Designing a minibinder against a Deinococcus Roadblock/LC7 domain-containing protein

This site on a Roadblock/LC7 domain-containing protein from Deinococcus posed two chemical problems. An exposed strand edge offered backbone hydrogen bonds, while the neighbouring helix offered a largely nonpolar face bordered by charges. All structures and outcomes here were computed predictions, not laboratory measurements.

Target sequence: MVAAPPTPDRVRQQAQMFVAGLSVLPGVTAACAFDPQGEPLTTPDLLSAQVGTYLKFLLTAAQTLAPHLRTGLPLKAAQLEFQDRVLVVCPFEGGFAAVLVRDTPGASSVKAWMRSRMG

Starting minibinder, 92 residues: SEFELLEFLFDRPDVFTLELEDDEFEFFPSKEESFEEFHESQASDPRRSALLRIFSEFVREILRHLASGGSEEFPEERLERYEEEVREVLSQ

Backbone model:
Amino acid sequence: MVAAPPTPDRVRQQAQMFVAGLSVLPGVTAACAFDPQGEPLTTPDLLSAQVGTYLKFLLTAAQTLAPHLRTGLPLKAAQLEFQDRVLVVCPFEGGFAAVLVRDTPGASSVKAWMRSRMG
Amino acid sequence: SEFELLEFLFDRPDVFTLELEDDEFEFFPSKEESFEEFHESQASDPRRSALLRIFSEFVREILRHLASGGSEEFPEERLERYEEEVREVLSQ
């Protein structure tokens, strides 16, 4: 039995579930999900579509590189640490989530949460 | 409040991390060591060093584009060039 590809409504519903769960984690100040083109799948409260487009390019470049840094392993997350906040970008089937958190322990919780939901 | 563009326009990240299933690759773009100097410290694996340099330059271009106010769309042609550069290294 081969599962059908997810429909647009199913992808959006999953994106809303991810953002809802991420938004209640300690230290998270913003979360948004984007489609593969960087367009928002959820309400872009603190993250704009323009940011989603740039994160798409960053994520695509990282995904191109990752299998060649460690053979056969896909990218699970990209993390950018700034002086007073951390941005975490996590791919999922149908898009990616972008999460702004206060610190690296919060970023670790975000990544663990996403991994537990993706299996 | 809103996620502010100023963080992307004027600051480089202190640490940039790519996480794979059971491994991590860290870059330190804001330390005294530049992206290029960091990649030179990986010289024992010239292929990996070249790939990391190409990636670091691409990330720097994204951040520079954001710092310019983002009035122009970041061109898809630059992503295609990045992908060609990666393929070129891999073919060696």

The binder paired its first strand with that edge and laid its third and fourth helices over the nonpolar face. Each trial made substitutions in the current lead, the best binder so far.

Trial 1 made R12H, where the arginine grazed target Phe82, and L51F, where the third-helix leucine rested on target Leu65. Predicted affinity fell. The new ring reached target His68 as well, but binder Glu21 lost a hydrogen bond to target Arg115. The contacts did not clearly explain the decline.

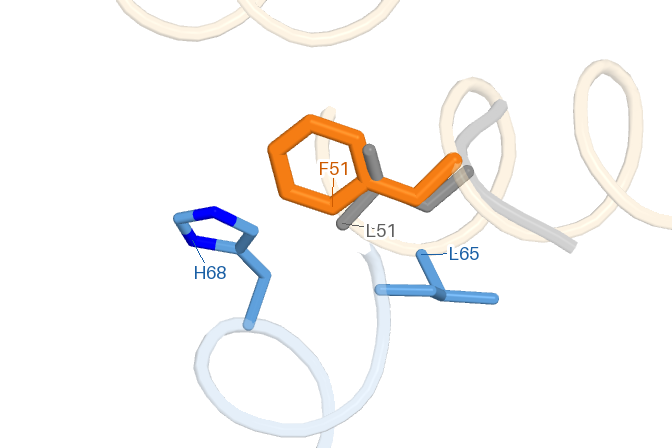
L51F beside target Leu65 and His68, with the old side chain gray, the new one orange and target residues blue. Here and below, any dashes link polar atoms that lie close in one sampled model; the text counts only contacts that most of the models share.

Trial 2 combined F3L, E19P and E21F. Binder Phe3 had touched target Leu46, Val51 and Leu100; strand residue Glu19 had paired with target Lys76 and Ala77 and salt-bridged Lys111; loop residue Glu21 had met target Leu73 and Arg115. The variant ranked about the same, in a shifted pose. Leu3 kept little contact and proline, lacking an amide hydrogen, lost the pairing, but Phe21 perhaps compensated against target Ala66 and Leu75.

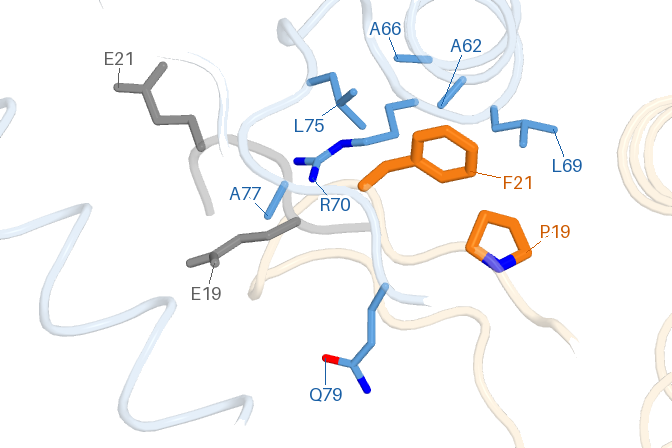
E21F and E19P near target Ala66, Leu75 and Gln79, with the old binder laid onto the new pose.

Trial 3 placed V15K and T17Q in the first strand, whose backbone there bonded to target Glu81 and Gln79. Computed binding held level. The pairing persisted and Lys15 added a salt bridge to target Glu81, probably worth little when competing with water.

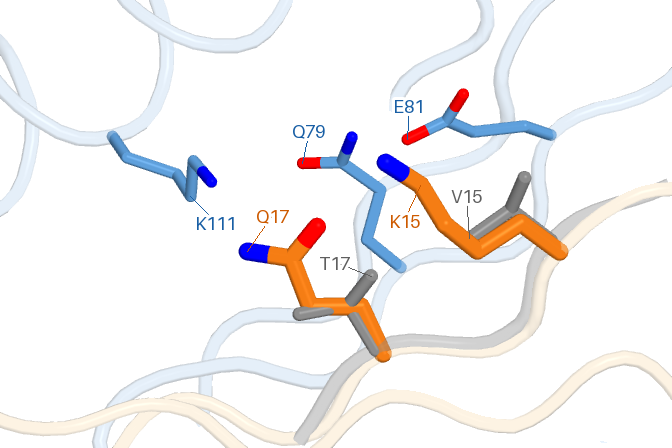
T17Q and V15K with target Gln79, Glu81 and Lys111.

Trial 4 introduced D14H, E72H and E76V. Binder Asp14 had paired with target Glu81; in the fourth helix, Glu72 had brushed target Tyr54, and Glu76 had met target Lys56 and Phe57. Predicted affinity hardly moved. The backbone bond and the Lys56 salt bridge disappeared, suggesting that neither was essential.

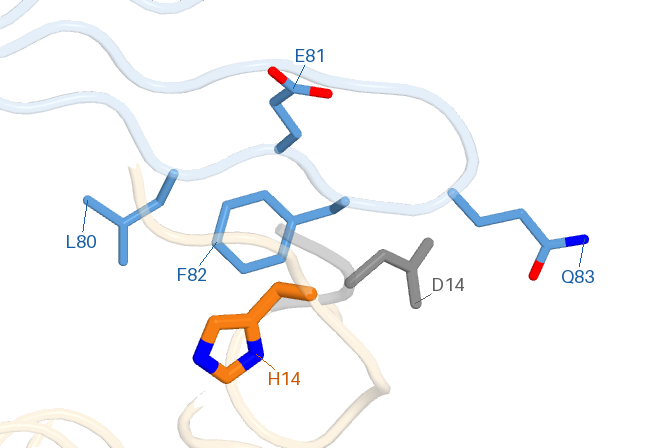
D14H beside target Leu80, Glu81 and Phe82.

Trial 5 joined E19L, at the strand position bonded to target Lys76 and Ala77, with F55Y, whose third-helix ring covered target Ala61, Ala62 and Leu65. The ranking was essentially unchanged. Leu19 lost the pairing, while Tyr55 kept the ring's contacts and hydrogen-bonded to the backbone of target Leu58, possibly an even trade.

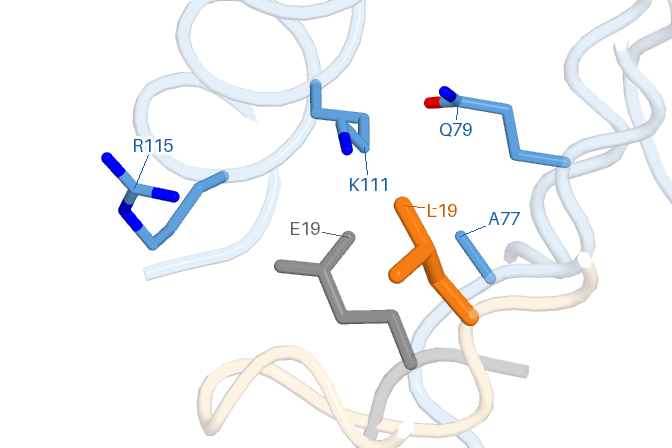
E19L near target Ala77, Gln79 and Lys111.

Trial 6 made S1N, at a terminus skimming target Leu46, and F55K, replacing that same ring. The design ranked far worse, and no reliable placement on the target emerged. Putting a charge into a nonpolar patch was the likely cause.

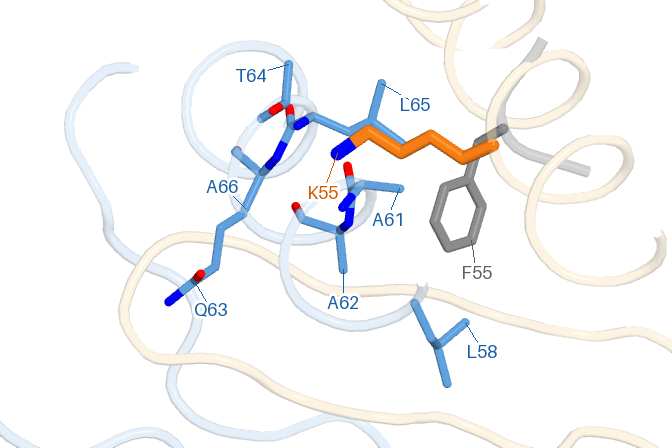
F55K near target Ala61, Ala62 and Leu65, with the variant laid onto the earlier pose.

Trial 7, still on the starting design, made P13L, in a loop against target Leu80 and Phe82, and Q42A, at a second-helix position without lasting contact. The modelled interface improved, and this became the current lead. Leu13 also reached target Glu81, while binder Leu9 and Arg12 met target Phe82 and Gln83. Removing proline may have let the loop settle closer.

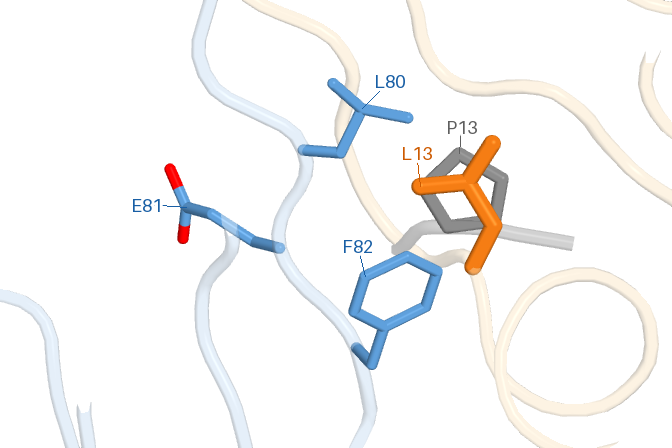
P13L against target Leu80, Glu81 and Phe82.

Trial 8 paired F55I, over target Ala61, Ala62 and Leu65, with G69F, in a loop grazing target Gln50. Computed binding went down. Ile55 no longer reached target Ala61, Phe69 found no stable partner, and polar bonds to target Tyr54 and Lys56 vanished. Alongside the tyrosine and lysine results, this suggested that position 55 suited an aromatic ring.

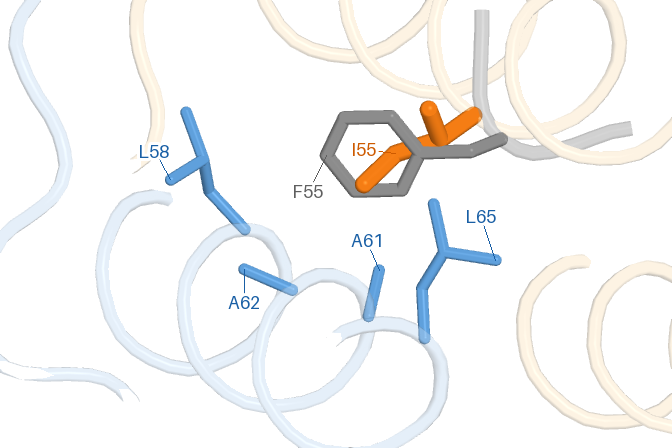
F55I with target Leu58, Ala61, Ala62 and Leu65.

Trial 9 made F8R, at a first-helix position by then without steady contact, and E21M, where glutamate touched target Leu73 and salt-bridged Lys76. The pair was predicted to impair binding. Arg8 engaged nothing consistently, and Met21 kept both neighbours without the charge pair. That loss was an incomplete explanation, since trial 2 had tolerated removing this glutamate.

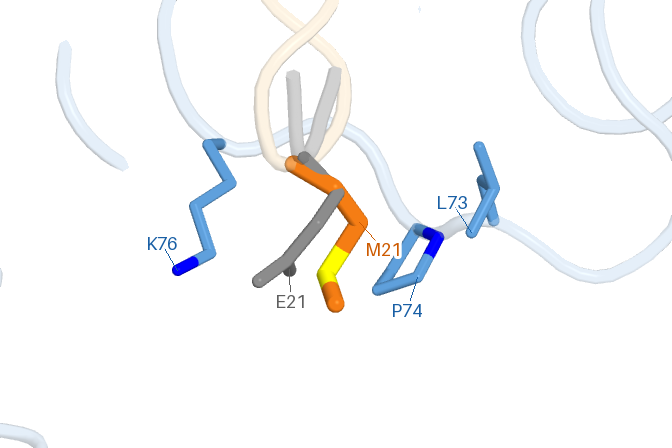
E21M beside target Leu73, Pro74 and Lys76.

Trial 10 combined F58W, on a third-helix ring lying against target Phe57 and Ala61, with E83K, in the fourth helix and lightly touching target Thr60 and Thr64. Predicted affinity fell sharply. Trp58 lost target Phe57, and Lys83 only skimmed target Thr64. The larger ring may have fitted poorly, though the charge reversal could also have contributed.

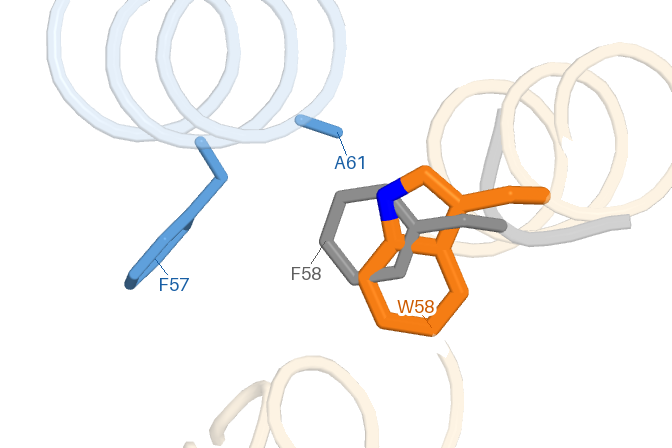
F58W with target Phe57 and Ala61.

Trial 11 made F16L, E21G and E83Q. Strand residue Phe16 had contacted target Leu58, Ala78 and Leu80, Glu21 had engaged target Leu73 and Lys76, and Glu83 had brushed the two target threonines. Computed binding went up, and all three were carried forward. Leu16 retained target Leu58 and Leu80, binder Leu18 regained target Ala78, and binder Gly21 and Gln83 made only faint contact. A smaller side chain and looser turn may have seated the strand better, but no substitution was isolated.

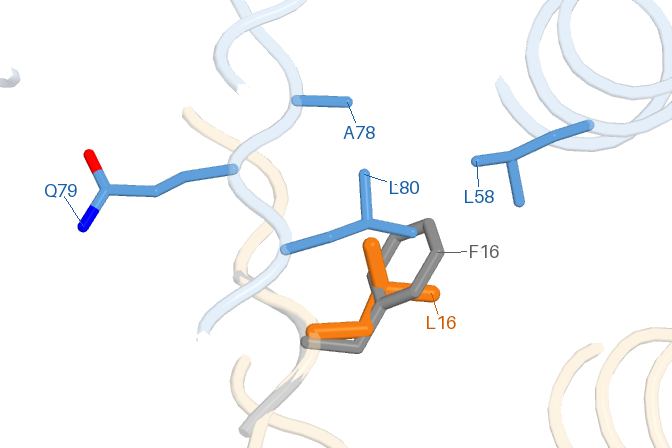
F16L among target Leu58, Ala78 and Leu80.

Trial 12 introduced F3Q, E19L and Q83S. Binder Phe3 no longer had a steady partner, Glu19 still paired with the target strand and salt-bridged Lys111, and binder Gln83 grazed the threonines. The modelled interface deteriorated. Leu19 kept the backbone bonds without the salt bridge, Gln3 brushed target Gln50, and Ser83 disengaged. The missing charge might have mattered, but E19L had been tolerated in trial 5, leaving the cause uncertain.

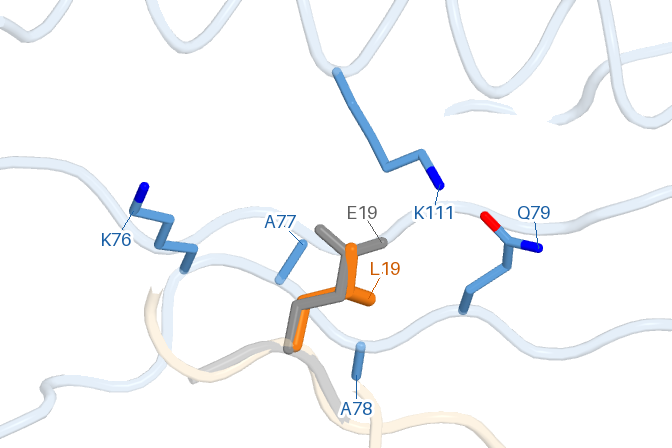
E19L with target Lys76, Ala77 and Lys111.

Trial 13 made F3H, at that unengaged loop position, and L66W, where the third helix met target Tyr54. Predicted binding stayed much the same. His3 grazed target Gln50 and Trp66 added target Val51, but binder Phe55, Phe58 and Ile62 each shed a contact, perhaps cancelling the gain.

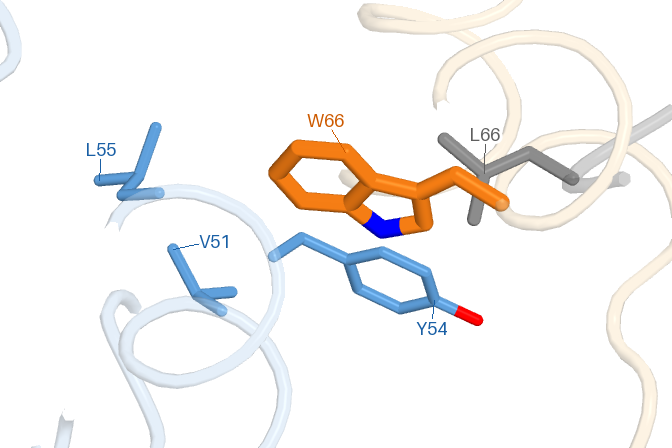
L66W near target Val51, Tyr54 and Leu55.

Trial 14 coupled D14R, at the backbone pairing with target Glu81, to Y82I. This fourth-helix tyrosine had covered target Ala61 and Thr64 and hydrogen-bonded to the Ala61 backbone. Computed binding went down steeply. Arg14 preserved the pairing and added target Phe82 and Gln83, whereas Ile82 held no lasting contact, making the lost ring the likelier cause.

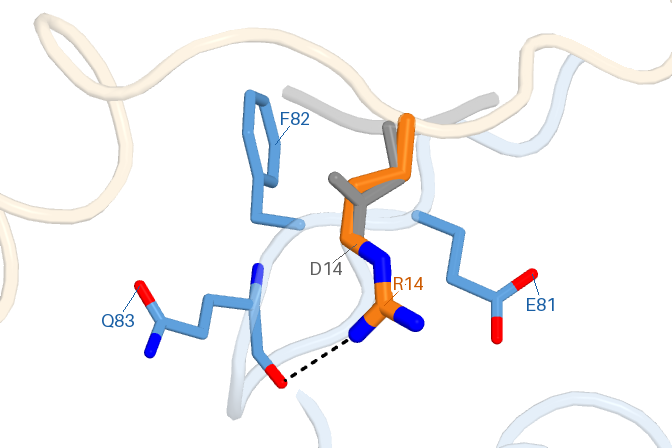
D14R beside target Glu81, Phe82 and Gln83.

Trial 15 made L20V, where the first strand ended against target Ala66, Leu69 and Leu75, and P75F, at a fourth-helix position without steady contact. Predicted affinity rose, and the variant became the current lead. Val20 sat among target Ala66, Arg70, Leu73 and Leu75, Phe75 lay against target Tyr54 and Phe57, and binder Glu72 salt-bridged target Lys56. The new aromatic cluster plausibly helped, although the valine may have shared the credit.

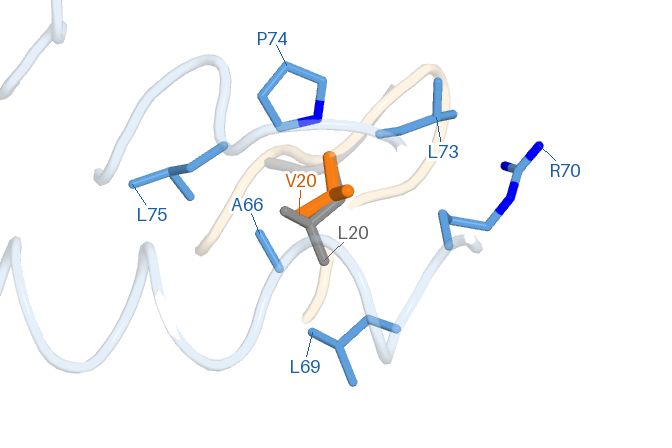
L20V among target Ala66, Arg70, Leu73 and Leu75.

Trial 16 combined F3E, at the still unengaged loop position, with Y82F, on the ring over target Ala61 and Thr64. The design ranked about level and was not kept. Glu3 found no partner, while binder Phe82 lost the hydrogen bond but retained both packing contacts, implying that the ring mattered more than its hydroxyl.

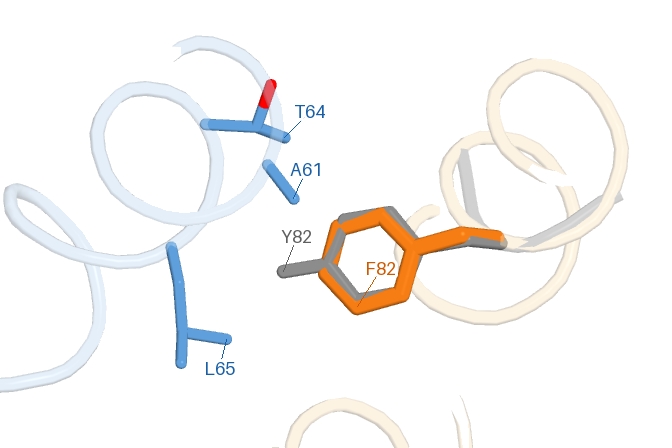
Y82F with target Ala61, Thr64 and Leu65.

The best design came from trial 15 and carried P13L, F16L, L20V, E21G, Q42A, P75F and E83Q. It ranked far better than the start, with a confidently predicted interface.

Final sequence: SEFELLEFLFDRLDVLTLEVGDDEFEFFPSKEESFEEFHESAASDPRRSALLRIFSEFVREILRHLASGGSEEFFEERLERYQEEVREVLSQ

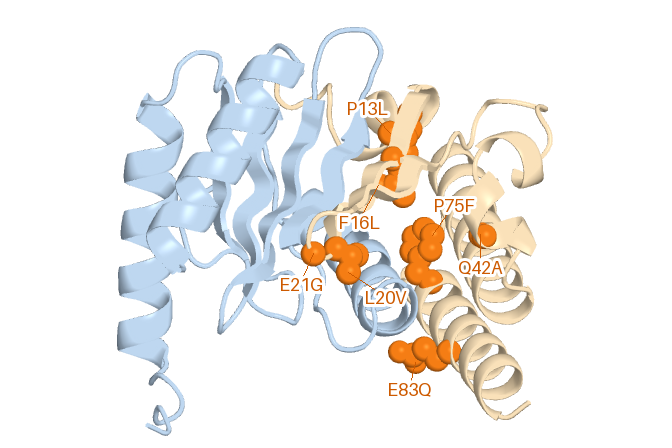
The final complex, with the target pale blue, the binder pale orange and side chains that differ from the start as orange spheres.

The predictions favored a binder strand, spanning positions 14 to 19, paired with the target edge from Lys76 to Glu81. Aliphatic side chains at binder positions 13, 16, 18 and 20 filled the adjoining nonpolar surface. Over the target helix, the predictions favored aromatic rings: phenylalanine or tyrosine at binder positions 55 and 82 around target Ala61, phenylalanine at 58, and phenylalanine at 75 against target Tyr54 and Phe57. The clearest things to avoid were lysine or isoleucine at 55, isoleucine at 82 and tryptophan at 58, while an extra salt bridge along the strand brought no predicted gain. Every trial changed several residues, so these preferences remained inferences.